The site considered here on the protein archease is largely helical, with nonpolar and aromatic side chains lying among several glutamates and a lysine. Covering such a surface displaces water from greasy and charged groups alike, and a binder has to accommodate both. All structures and binding outcomes here are computed predictions, not measurements.

The target sequence is: MLGGRARLMFTGALIPFEGLNVEGGYRFLEHSSDVYVEAWGESLEEAFRQAAKAMFDTMTDLRLVEHRVEVEVSAEGFDEQELLYSWLEALLVKYEVESLLFSEFKIYPIRREGEILKLKASAYGEPLNLEKHPSKVEIKAVTYHLMEIERMEKGFRVRVLFDS

The starting binder, a nanobody, is: QVQLVESGGGLVQAGGSLRLSCAASGSIFRILLMGWYRQAPGKQREVVATSFSAGSTLYADSVKGRFTISRDNDKNTVDLQMNNLKPEDTADYYCRARVADWSGEVDDYWGQGTQVTVSS

Residues are numbered sequentially along each chain, without an antibody numbering scheme. Each variant is built on the best design so far, called the template, and compared with it.

Problem. Should the G104A variant be considered a downgrade in predicted binding?

Solution. No, an upgrade, and it becomes the template. In CDR3, G104 offers only a backbone hydrogen bond to target K94. Alanine keeps that bond and packs against target K94, V97 and E98, so its methyl group probably fills spare room along the helix. Binder F29 also gains contact with target E96, and binder R98 a hydrogen bond to target S86.

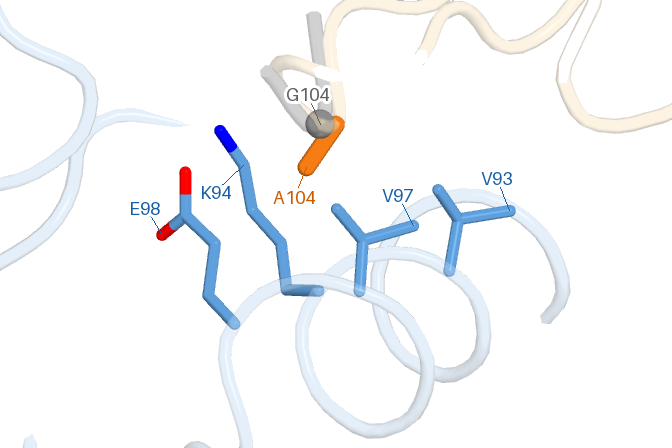
G104A beside target V93, K94, V97 and E98, with the old side chain gray, the new one orange and target residues blue. Dashes in these pictures mark polar contacts in a single prediction; the description keeps to bonds found in a majority of the models.

Problem. Say we engineer F52W into the binder. Is the prediction a gain, a loss or no real change?

Solution. A loss. In CDR2, F52 rests against target Y85 and Y144. Tryptophan keeps both and reaches target E82, but binder R98 loses its hydrogen bond to the backbone of target E76. The larger ring may shift the binder slightly.

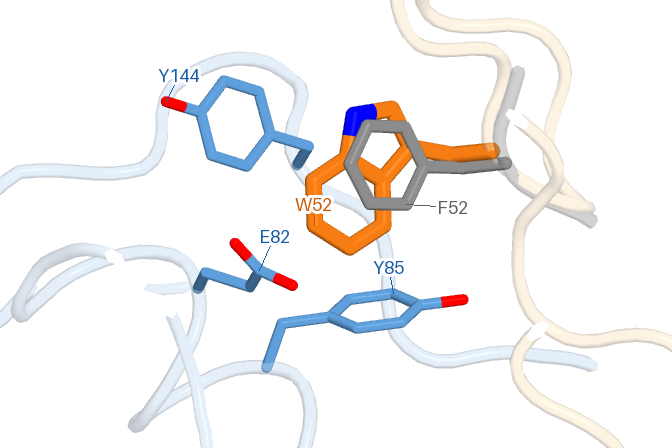
F52W with target E82, Y85 and Y144.

Problem. Which word fits the modelled binding of F29Y/L33F: stronger or weaker?

Solution. Stronger, and both CDR1 substitutions are carried forward. Y29 preserves the ring's packing on target E96 and V97 and adds a hydrogen bond to E96. F33 lies against target Y85, which leucine only grazes. These gains apparently outweigh lost contacts with target F78, Y85 and T143 elsewhere, and the approach of binder D108 to target E82. Neither substitution can be credited alone.

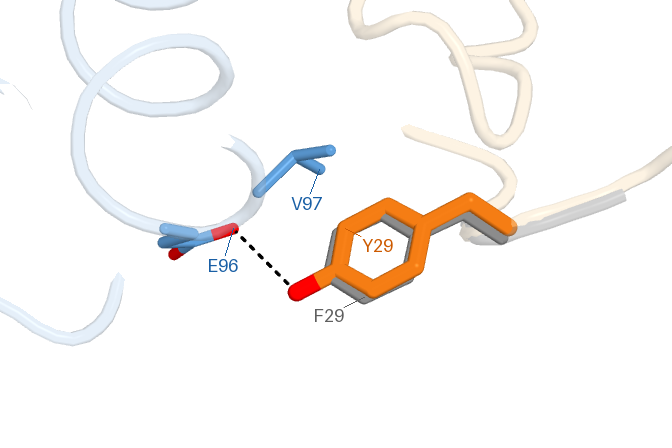
F29Y with target E96 and V97.

Problem. Is A54F expected to increase affinity?

Solution. No; a large decrease is expected. A54 in CDR2 skims target A141, T143 and D163, whereas phenylalanine presses on target K140 and A141. The added contact does not explain the loss, though the ring may be too bulky here.

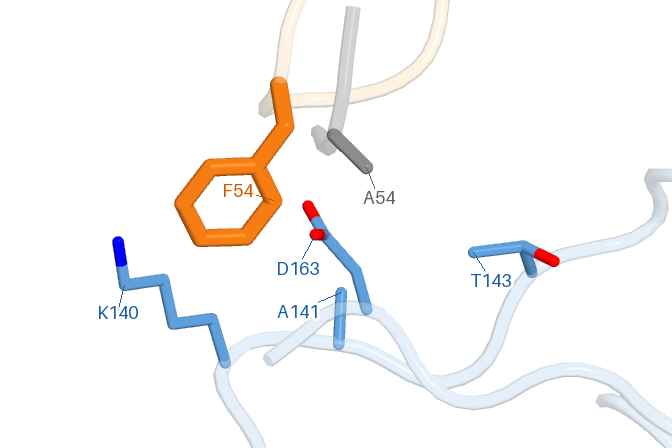
A54F with target K140, A141, T143 and D163.

Problem. Which way does predicted affinity move with A100V?

Solution. Sharply downward. Both side chains at this CDR3 position touch target V93, but with valine the binder loses the Y29 hydrogen bond to target E96, the R98 salt bridge to target E82 and the A104 packing on target K94. The branched side chain plausibly wedges the surfaces apart.

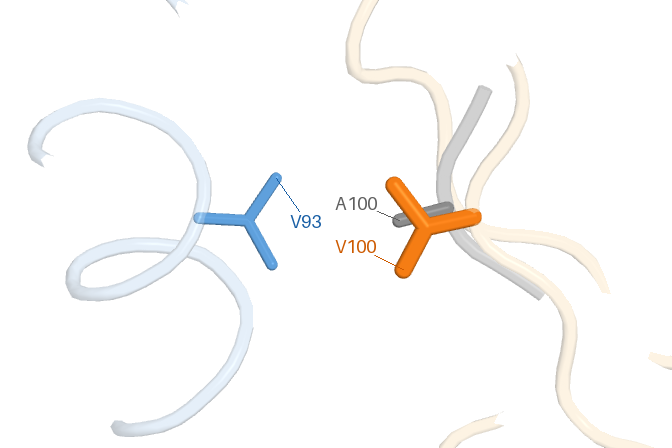
A100V with target V93.

Problem. How does V106R/D108Y compare with the template in computed affinity?

Solution. It falls far short. In the template's CDR3, V106 packs on target V93, and D108 sits near target E76 and E82. The variant has no reliable predicted placement, so its contacts cannot be read. Trading valine for a long, charged side chain may be costly, but tyrosine could also be responsible.

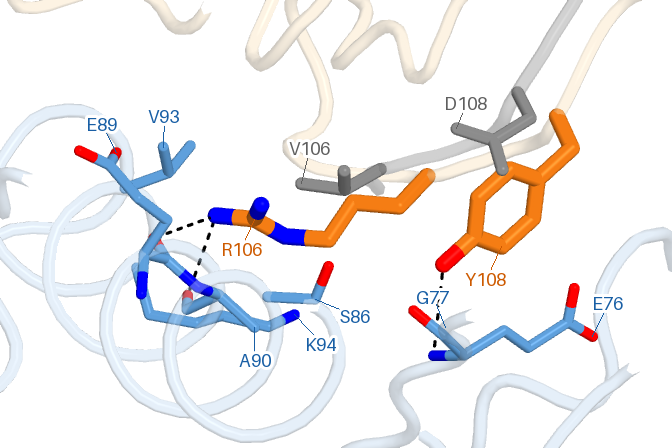
V106R/D108Y with target residues including E76, E89, V93 and K94.

Problem. Is A104R a downgrade in predicted binding?

Solution. Yes, a severe one, with no dependable bound arrangement. Binder A104 nestles among target V93, K94, V97 and E98. Since alanine does better than both glycine and arginine, the space seems to suit a methyl group and little more.

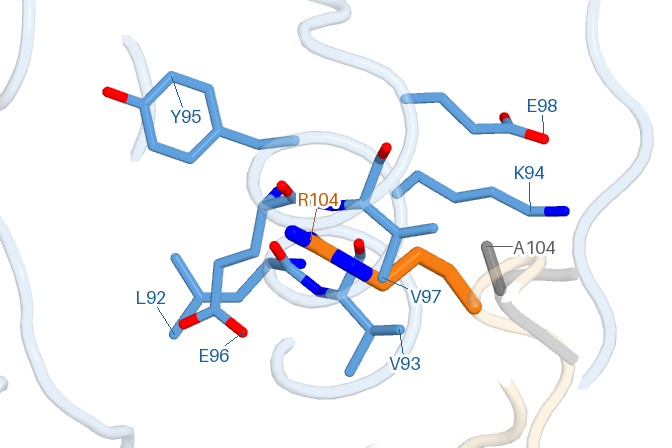
A104R laid onto the template's pose, with the target helix from L92 to E98.

Problem. Suppose we introduce F33W. Does modelled binding gain, lose or hold steady?

Solution. It loses. Either ring at this CDR1 position packs on target Y85, so the contacts give no clear reason. The indole may simply fit less well.

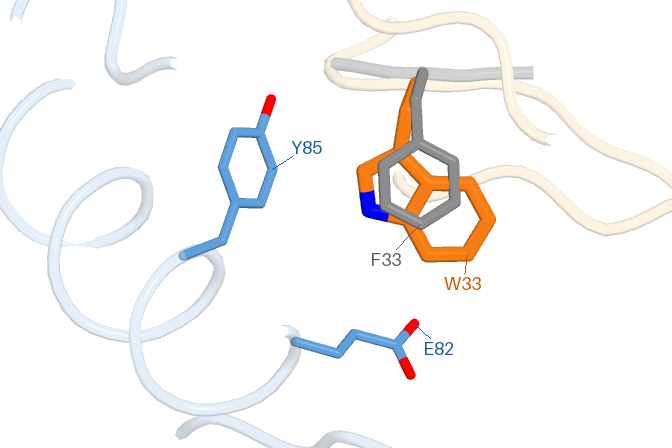
F33W with target E82 and Y85.

Problem. Is the R98D variant predicted to bind more strongly or more weakly?

Solution. Far more weakly, and its position on the target is uncertain. R98 in CDR3 forms a salt bridge with target E82 and hydrogen bonds with target S86 and the E76 backbone. Aspartate is too short to reproduce that reach and probably meets repulsion from the glutamates.

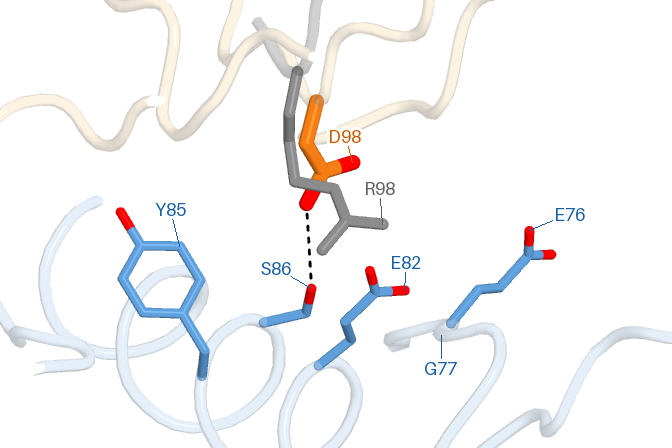
R98D with target E76, E82, Y85 and S86.

Problem. Should we expect R98E/D101A to raise affinity?

Solution. No; a steep drop is expected. Of the arginine's interactions, glutamate keeps only the hydrogen bond to target S86. Binder D101, also in CDR3, just brushes target V97, and alanine makes no lasting contact. New contacts from framework Y37 to target F78 and E82 do not compensate. Given R98D, charge reversal is the likelier cause, although D101A is not tested alone.

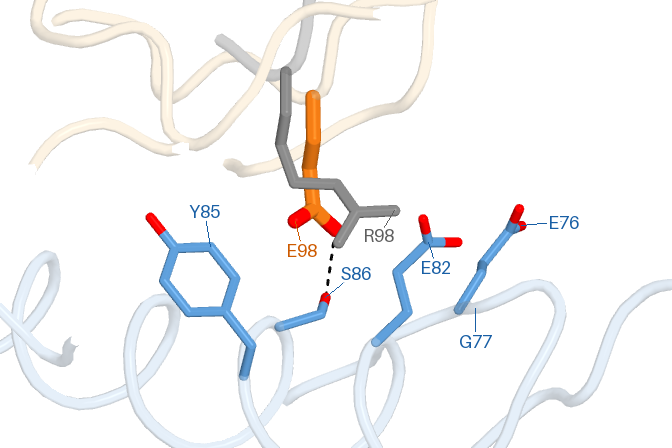
R98E with target E76, E82, Y85 and S86.

Problem. In which direction does D108S move computed affinity?

Solution. Strongly upward, making this the new template. Binder D108 holds a negative charge near target E76 and E82, whereas neutral serine hydrogen-bonds to E76, probably turning repulsion into attraction. Binder F33, Y37 and A54 gain packing on target E82, F78 and T143, respectively. Binder R98 gives up its bonds to target E82 and the E76 backbone, so those particular links appear dispensable.

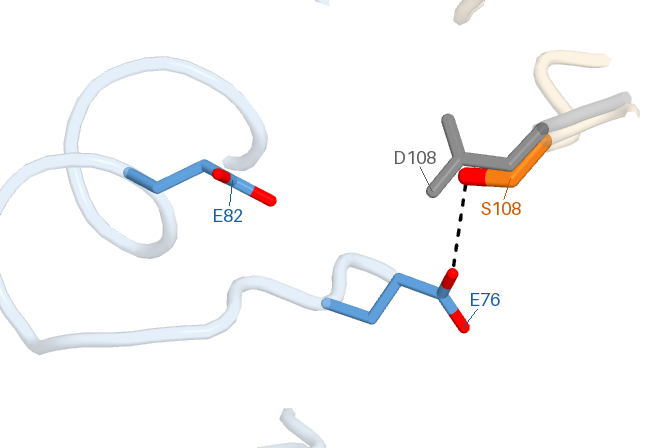
D108S with target E76 and E82.

Problem. How does the predicted affinity of F52Q/S53W measure up against the template?

Solution. It trails by a wide margin. In CDR2, Q52 still contacts target Y85 and Y144 and adds a hydrogen bond to the Y144 backbone. W53 hydrogen-bonds to target E89 and packs on A141, where serine makes little contact. However, amid other rearrangements, binder Y29, A54 and V106 lose packing on target E96, T143 and V93. The missing phenyl ring, the added bulk or both may be to blame.

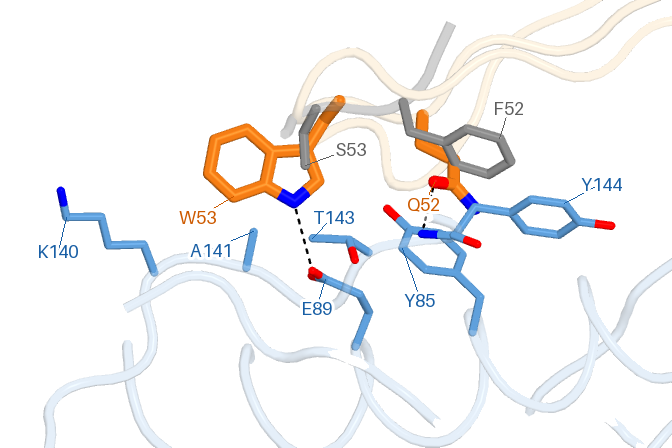
F52Q/S53W with target residues including Y85, E89, A141 and Y144.

Problem. Does A54S/A104G count as a downgrade in modelled binding?

Solution. Yes, a large one. Serine at binder position 54 retains contact with target T143, but glycine at 104 scarcely meets target V93, K94, V97 and E98. Binder Y29 and V106 also lose packing on target E96 and V93. The earlier G104A result points to the missing methyl group, though serine may contribute.

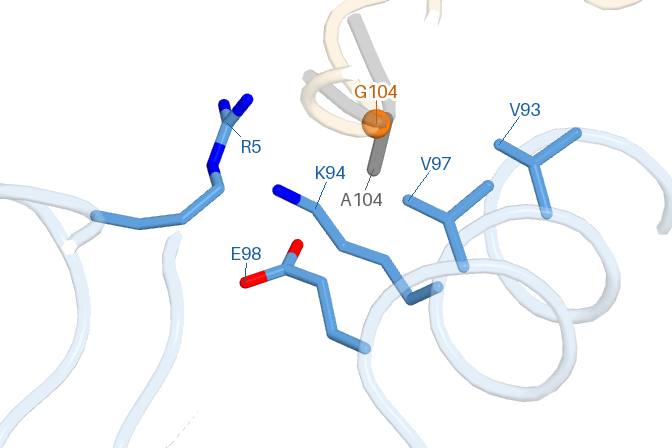
A104G with target V93, K94, V97 and E98.

Problem. Say we make R30N/S103W. Is a gain, a loss or no real change predicted?

Solution. A heavy loss, with no trustworthy placement. R30 in CDR1 forms salt bridges with target E89 and E96, which neutral asparagine cannot do. S103 in CDR3 lightly touches target K94, V97 and E98, and tryptophan might crowd the loop. The two effects cannot be separated.

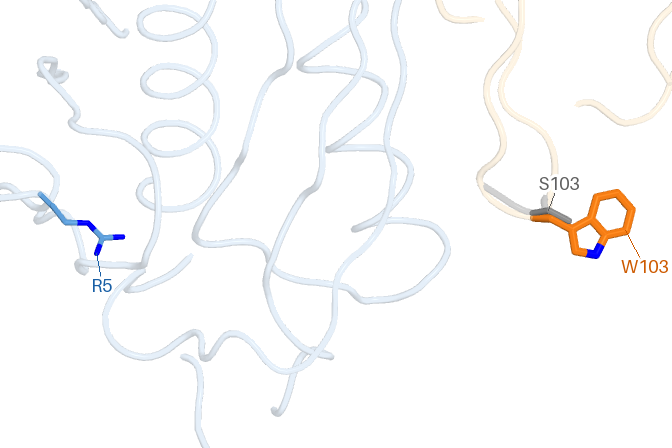
S103W with target R5.

Problem. Stronger or weaker: what is the expected binding of Y29T?

Solution. Much weaker, and no bound arrangement is credible. Binder Y29 covers target E96 and V97 and hydrogen-bonds to E96. Threonine keeps a hydroxyl but probably lacks the reach and surface that phenylalanine and tyrosine supply.

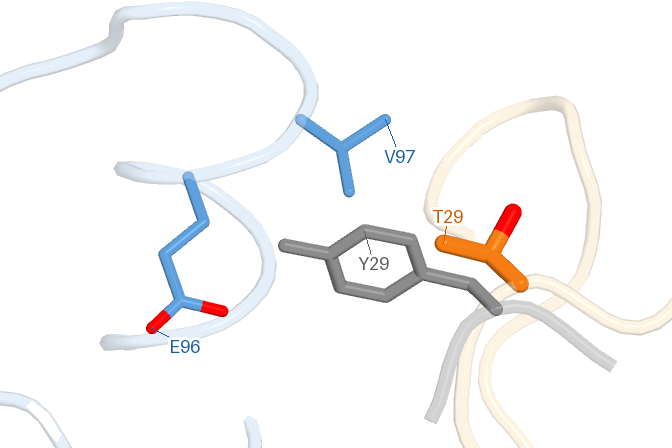
Y29T with target E96 and V97.

The best design overall carries F29Y/L33F/G104A/D108S and is predicted to bind far better than the starting nanobody, with a confidently modelled interface.

Its sequence is: QVQLVESGGGLVQAGGSLRLSCAASGSIYRILFMGWYRQAPGKQREVVATSFSAGSTLYADSVKGRFTISRDNDKNTVDLQMNNLKPEDTADYYCRARVADWSAEVDSYWGQGTQVTVSS

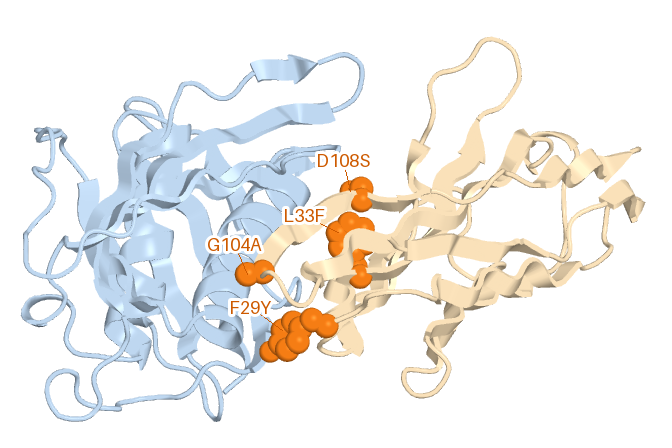
The final complex, with the target pale blue, the binder pale orange and the side chains that differ from the start as orange spheres.

Against the target helix around V93 and V97, the predictions favor compact nonpolar side chains: alanine at binder positions 100 and 104, with valine retained at 106. They favor tyrosine at binder 29 beside target E96, and phenylalanine over tryptophan at binder 33 and 52, against target Y85 and Y144. Binder L32 and L58 add packing on target E89 and Y144, while framework Y37 and W110 cover target F78.

The modelled interface also complements the target's charges. Binder R30 pairs with target E89 and E96, binder R96 and R98 serve the patch of target E76 and E82, and binder E105 meets target K94. A small, neutral hydrogen-bonding residue suits binder 108. The predictions argue against acids at binder 98 or 108, extra bulk at 54, 100 or 104, and removing the methyl at 104 or the ring at 29.